# Nanobody mutants against the thiol-disulfide oxidoreductase DCC

Target, bacterial thiol-disulfide oxidoreductase DCC: MTYFFIYDGKCNLCVSVVQLLETFDKGDIFRYIPMQDEDSLSRLGVTPKDCEQGMILIDADRPERRWQGSDAAEELGNLLPGGSLFVSAYRALPGMKWTGDRVYEQIRDNRYQLFGQRTDIYHSTYPGDCETCNYPT

Starting nanobody (both chains numbered sequentially): EVQLQESGGGLVQAGGSLRLSCAASGSLFGTFYMGWYRQAPGKQREVVAVILPPGIALYVDSVKGRFTISRDNAKNTVYLQMNSLKPEDTAVYYCNVKGIDDDNTREWGKGTLVTVSS

All structures and binding effects here are model predictions, untested by experiment.

## The CDR loops and the target's helical face

The first mutant combines Y33I, P54L and D101S. In the binder, Y33 (CDR1) rests on target L20, P54 (CDR2) grazes target F86, and D101 (CDR3) grazes target N12 and F115. This variant shows much poorer predicted binding. It has no reliable pose, so the contacts cannot single out a cause, and the starting design remains the parent sequence.

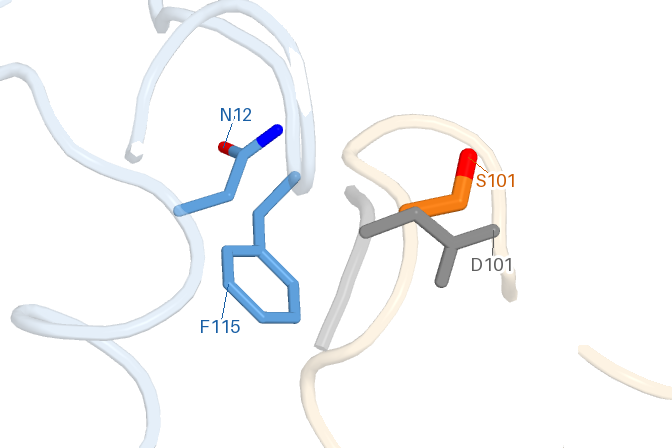
D101S near target N12 and F115, with the old side chain gray, the new one orange and target residues blue. The close-ups each come from a single predicted structure, whose polar contacts are dashed; the text counts only contacts that most of the models share.

Next come F32V, L52I and D101F. Binder F32 (CDR1) lies against target S16, V17 and L20, L52 (CDR2) meets L20, and D101 brushes N12 and F115. Carrying these, the binder is expected to attach less firmly. Its placement is uncertain; valine may be too small to cover the helix surface under F32.

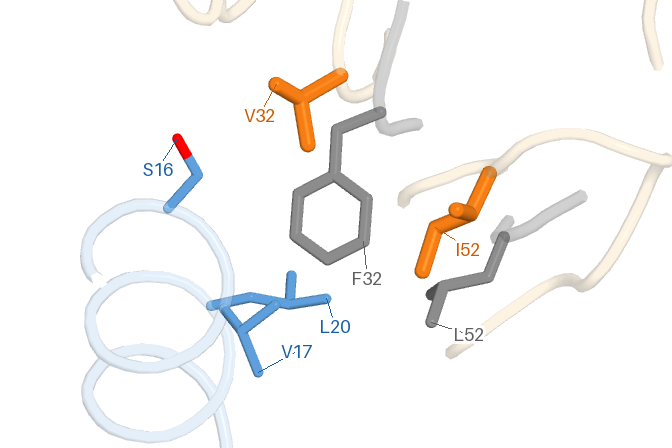
F32V and L52I with target S16, V17 and L20.

F32Q, I100M and D101I alter the same ring, the lightly engaged D101, and I100 (CDR3), which nestles against target N12, L13 and F115. As far as predicted binding goes, the set is strongly detrimental. No dependable pose emerges. Two hydrophobic contact residues change together, and either could be responsible.

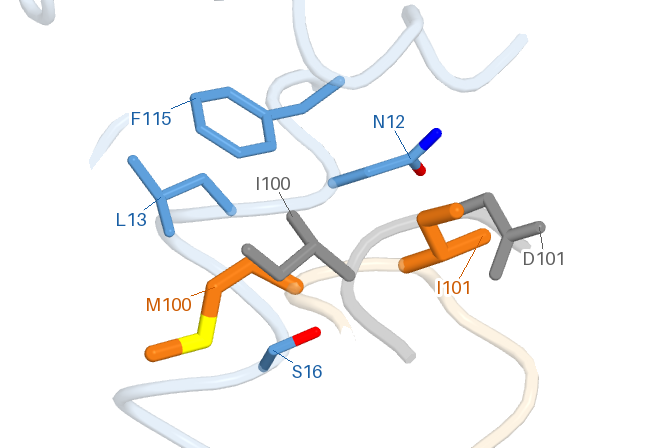
I100M and D101I with target N12, L13, S16 and F115.

Y33T, Y59W and K98T replace the tyrosine on target L20, a CDR2 tyrosine skimming target F24, and a CDR3 lysine just reaching target S16 and Q19. The computed verdict is very unfavorable. The binder finds no clear position. Both mutants that remove the Y33 ring fare badly, suggesting that it matters, though neither isolates it.

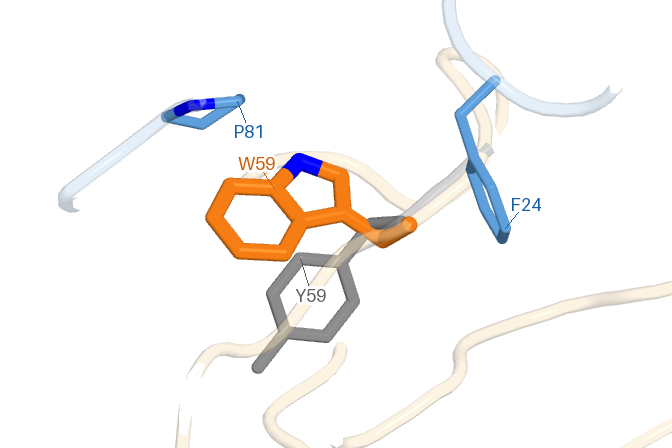
Y59W, overlaid on the parent pose, with target F24 and P81.

## CDR3 and the target's R118 loop

In L52M, P54I and D103Y, the outgoing leucine contacts target L20, the proline grazes F86, and the CDR3 aspartate forms a salt bridge with target R118. This variant shows essentially unchanged predicted binding and is not kept. M52 only brushes L20, I54 and Y103 have no lasting contacts, and binder L58 leaves target P81. The D103 salt bridge therefore seems dispensable.

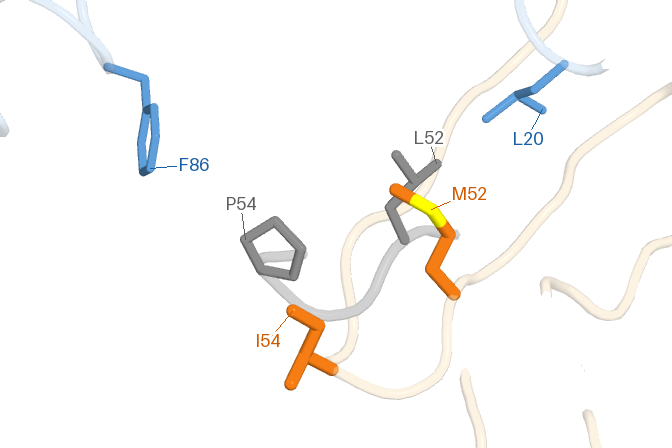
L52M and P54I with target L20 and F86.

R106Q replaces a CDR3 arginine that has no persistent target contact. With it, the binder is predicted to attach more firmly, and this mutant becomes the parent sequence. Q106 makes no steady contact either, but binder K98 now leans on target Q19, and the backbones of D101 and D102 hydrogen-bond to target R118 and N12, respectively. Binder L58 loses P81. The effect looks indirect: removing the positive charge may let this acidic loop settle differently.

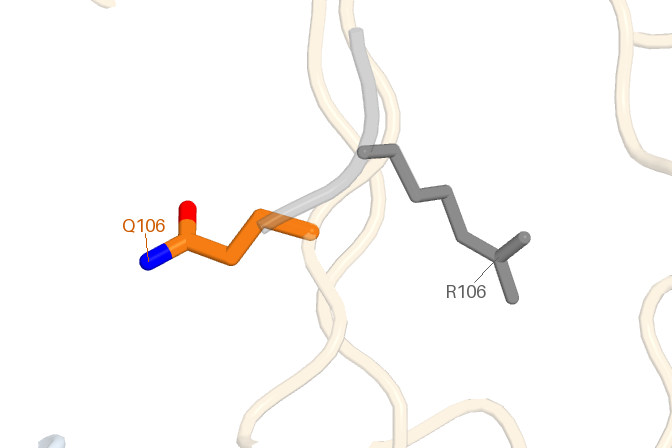
R106Q, with the previous binder overlaid on the new pose and no target residue close enough to draw.

I56M, I100V and D101Q follow. Binder I56 (CDR2) has no steady contact, I100 sits against target N12, L13 and F115, and the D101 backbone bonds to R118. For modelled binding, the combination is about neutral, and the parent stays. M56 remains unengaged, V100 keeps L13 and F115, and Q101 rests on F115. Backbone bonds to target N12 and R118 pass from binder D102 to D103, and G99 gains one to target S16. The loop apparently has alternative, comparable arrangements.

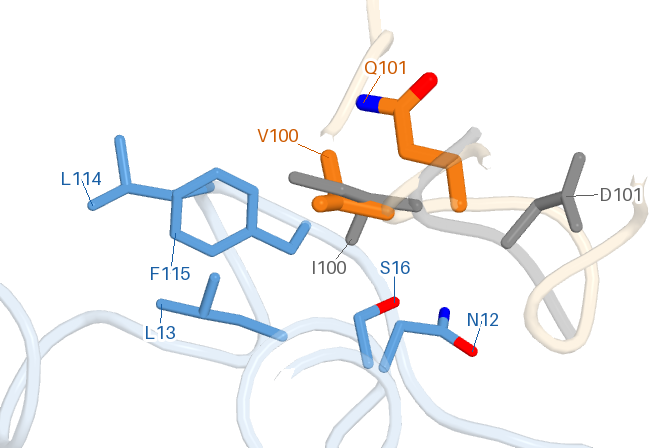
I100V and D101Q with target N12, L13, S16, L114 and F115.

L58N, D101E and D102L span two regions. Binder L58 (CDR2) covers target L20 and F24. The D101 backbone bonds to target R118, while D102 lies against R118 and bonds through its backbone to both it and N12. The predicted verdict is strongly unfavorable. There is no trustworthy pose. Polar asparagine plausibly suits the greasy patch poorly, but the CDR3 replacements may contribute.

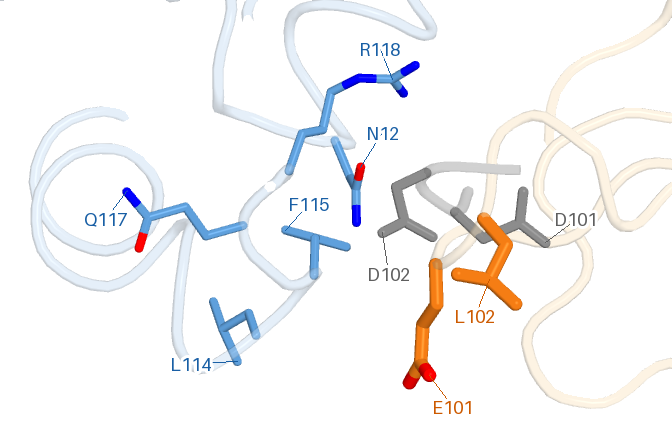
D101E and D102L, overlaid on the parent pose, with target N12, F115, Q117 and R118.

## The surface around target L20 and F24

F32V alone replaces the ring spanning target S16, V17 and L20. The variant shows far poorer computed binding. No convincing pose forms, and here a single replacement is responsible. Valine is hydrophobic but short, so it probably cannot reach across the helix as phenylalanine does.

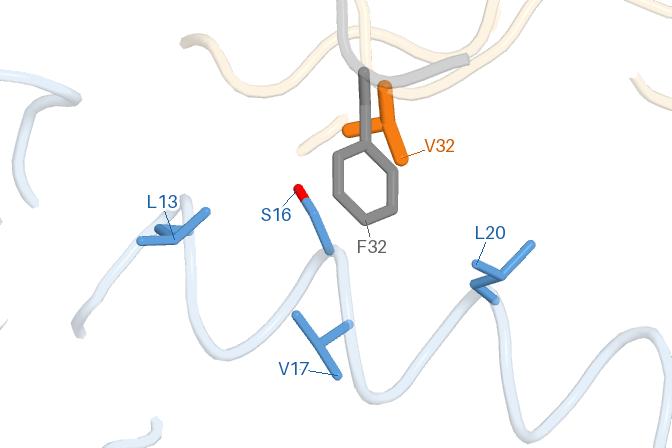
F32V with target L13, S16, V17 and L20.

L58R changes only the leucine lying on target L20 and F24. Carrying it, the binder is expected to attach much less firmly. The complex has no well-defined arrangement. Burying a long, charged side chain against these nonpolar residues is likely costly.

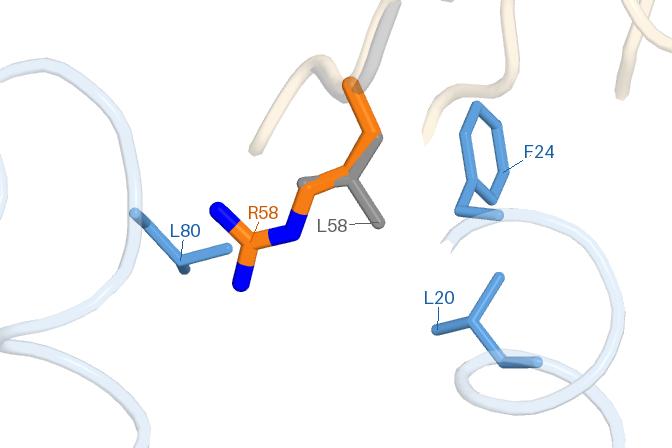
L58R, overlaid on the parent pose, with target L20, F24 and L80.

L52G, L58I and Y59R are all in CDR2, where L52 contacts target L20, L58 contacts L20 and F24, and Y59 skims F24. As far as predicted binding goes, the trio is severely detrimental. The pose is unresolved. Glycine removes a side chain and isoleucine branches closer to the backbone, so either could spoil the hydrophobic fit.

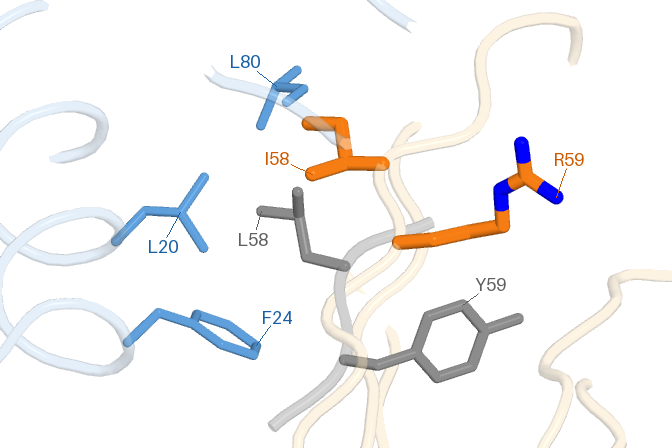
L58I and Y59R, overlaid on the parent pose, with target L20, F24 and L80.

F32Q puts an amide in place of the ring on target S16, V17 and L20. Looking at this replacement, the modelled verdict is very unfavorable. No reliable pose appears. Neither small, nonpolar valine nor longer, polar glutamine substitutes, which suggests that this site needs a broad hydrophobic face.

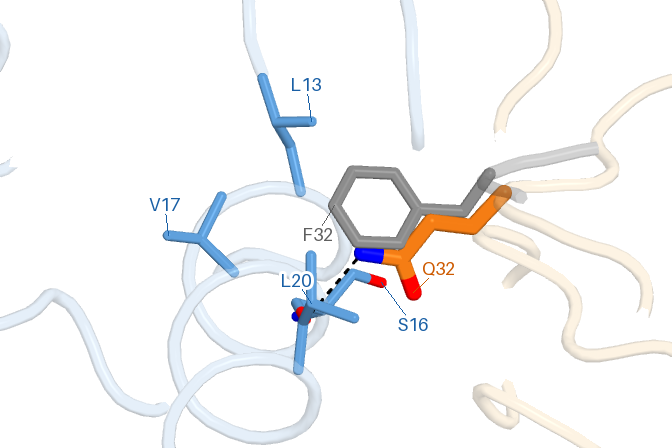
F32Q with target L13, S16, V17 and L20.

## The polar edge and neighboring loop positions

The next mutant carries P54L, D102E and N104D. Binder P54 now has no steady contact, D102 lies on target R118 with backbone bonds to N12 and R118, and N104 (CDR3) hydrogen-bonds to target Q19 and R118. It shows better predicted binding and becomes the parent sequence.

E102 keeps the aspartate's contacts and also reaches target T119, resting against it and hydrogen-bonding to its side chain and backbone. D104 keeps the Q19 bond and forms a salt bridge with R118, while L54 stays unengaged. Longer reach and complementary charge are plausible reasons, although no replacement is tested separately.

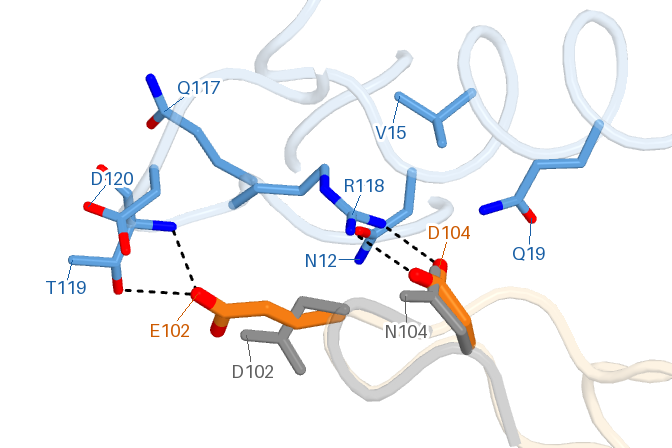
D102E and N104D with target N12, Q19, R118 and T119.

F29S replaces a CDR1 phenylalanine with no lasting target contact. With this replacement, the binder is predicted to attach less firmly. S29 is also unengaged, but the pose shifts: binder F32 loses target S16, V17 and L20, while binder Y37 gains T23 and I100 gains S16. In this sequence, F29 may help position CDR1.

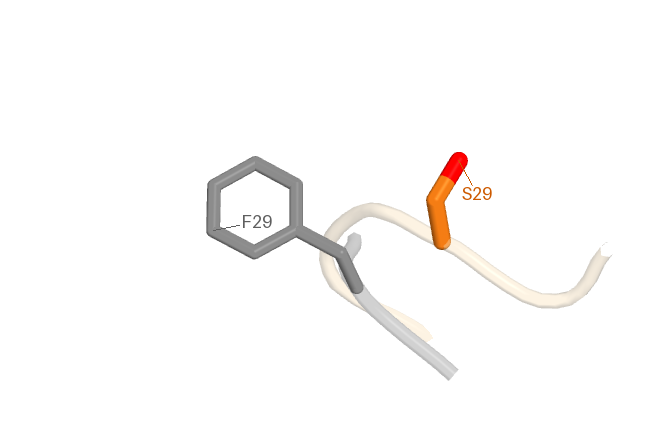
F29S, with no target residue near enough to draw.

L52I, Y59R and D101E change the leucine on target L20, the tyrosine skimming F24, and the aspartate whose backbone bonds to R118. For computed binding, the set is detrimental. I52 only grazes L20, R59 still skims F24, and E101 merely brushes N12 and R118. Binder V60 gains target F24. Binder E102 bonds to the backbone of target D120, but this brings two negative charges together. Repulsion and the lost D101 bond may both count.

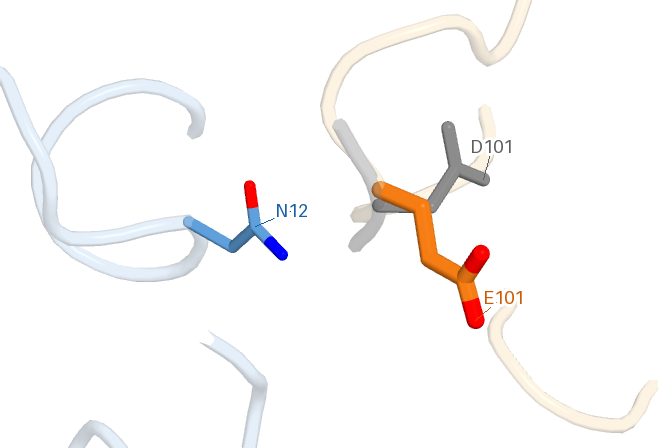
D101E with target N12.

G30S, K98N and D104N replace an unengaged CDR1 glycine, the lysine that rests on and bonds to target Q19, and the aspartate pairing with Q19 and R118. The predicted verdict is unfavorable.

S30 stays unengaged, and N98 hydrogen-bonds to target S16 and Q19. N104 bonds to target S16, R118 and the N12 backbone, and lies against V15 and Q19. Binder Y37 and G99 gain bonds to target T23 and S16, respectively. However, the salt bridge disappears, as do the D101 and E102 backbone bonds to R118 and the E102 bond to N12. The new neutral contacts apparently do not compensate.

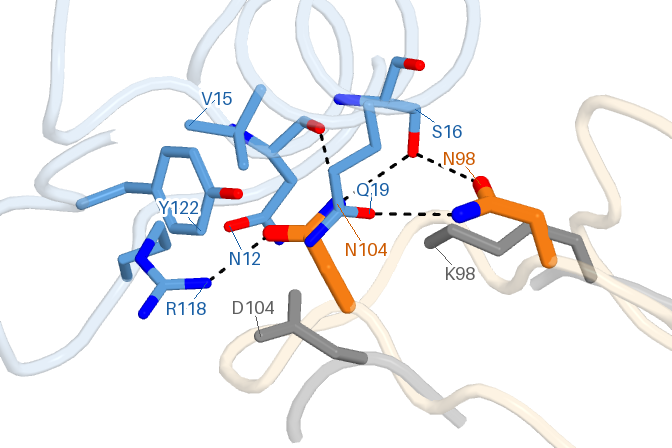
K98N and D104N with target N12, V15, S16, Q19 and R118.

F29S, P53F and G99F touch all three CDRs. Binder F29 and P53 have no steady contacts, and G99 grazes target S16. This variant shows better predicted binding and becomes the parent sequence.

S29 and F53 are unengaged, and F99 still only grazes S16. Binder K98 gains packing against target S16 and D104 against Q19, while E102 loses its backbone bonds to N12 and R118 and its bond to the T119 side chain. These contacts do not readily explain the gain. Since F29S alone is detrimental in the model, one or both new phenylalanines presumably offset it, perhaps by reshaping the loops.

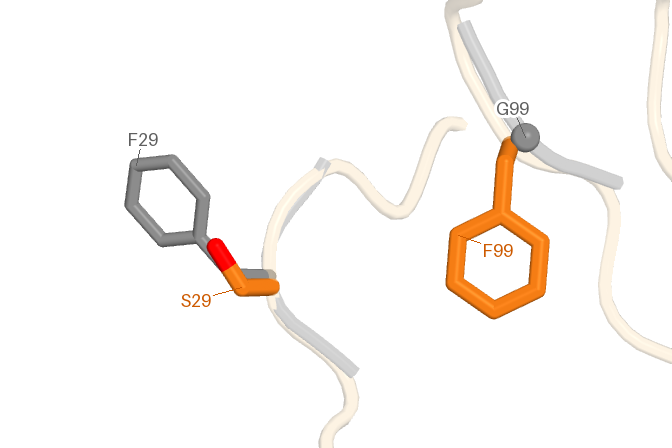
G99F and F29S, with no target residue close enough to draw.

## The whole interface

The best design carries F29S, P53F, P54L, G99F, D102E, N104D and R106Q. Its predicted binding is far better than that of the start, though the modelled interface is only moderately certain.

Final sequence: EVQLQESGGGLVQAGGSLRLSCAASGSLSGTFYMGWYRQAPGKQREVVAVILFLGIALYVDSVKGRFTISRDNAKNTVYLQMNSLKPEDTAVYYCNVKFIDEDDTQEWGKGTLVTVSS

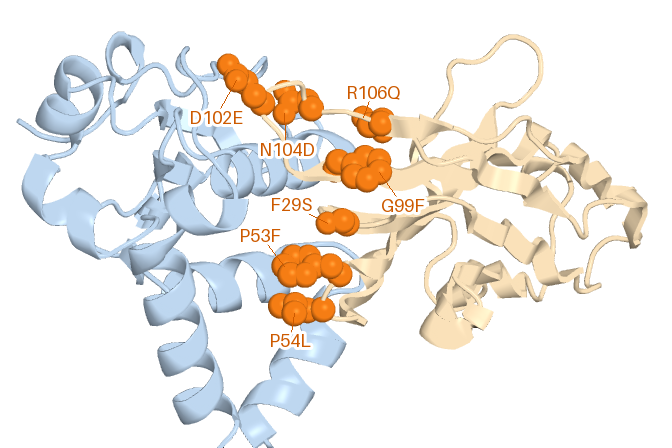
The final complex, with the target pale blue, the binder pale orange and side chains that differ from the start as orange spheres.

The predictions favor hydrophobic coverage of the target's helical face. Binder F32 spans target L13, S16, V17 and L20, and L58 covers L20 and F24. These have the clearest support: keep a large aromatic at 32 and a nonpolar side chain such as leucine at 58. Binder Y33 and L52 also meet L20, V47 and V50 meet F24, and Y37 and V47 meet T23. Binder I100 fits against target N12, L13 and F115, where valine seems tolerable in combination. Framework D61 and K64 rest on target P81 and G82.

At the polar edge, the predictions favor an acidic CDR3 facing target R118. Binder D104 supplies the salt bridge, D101 a backbone bond and E102 packing, while K98 and D104 hydrogen-bond to target Q19. Glutamine is preferred to arginine at binder position 106.

The modelled results argue against shrinking F32, making it polar, or placing a charge at 58. More tentatively, they discourage removing the Y33 ring, neutralizing K98 and D104 together, or crowding an acid against target D120. Binder positions without direct contacts, such as 29, are best judged together with the rest of the sequence.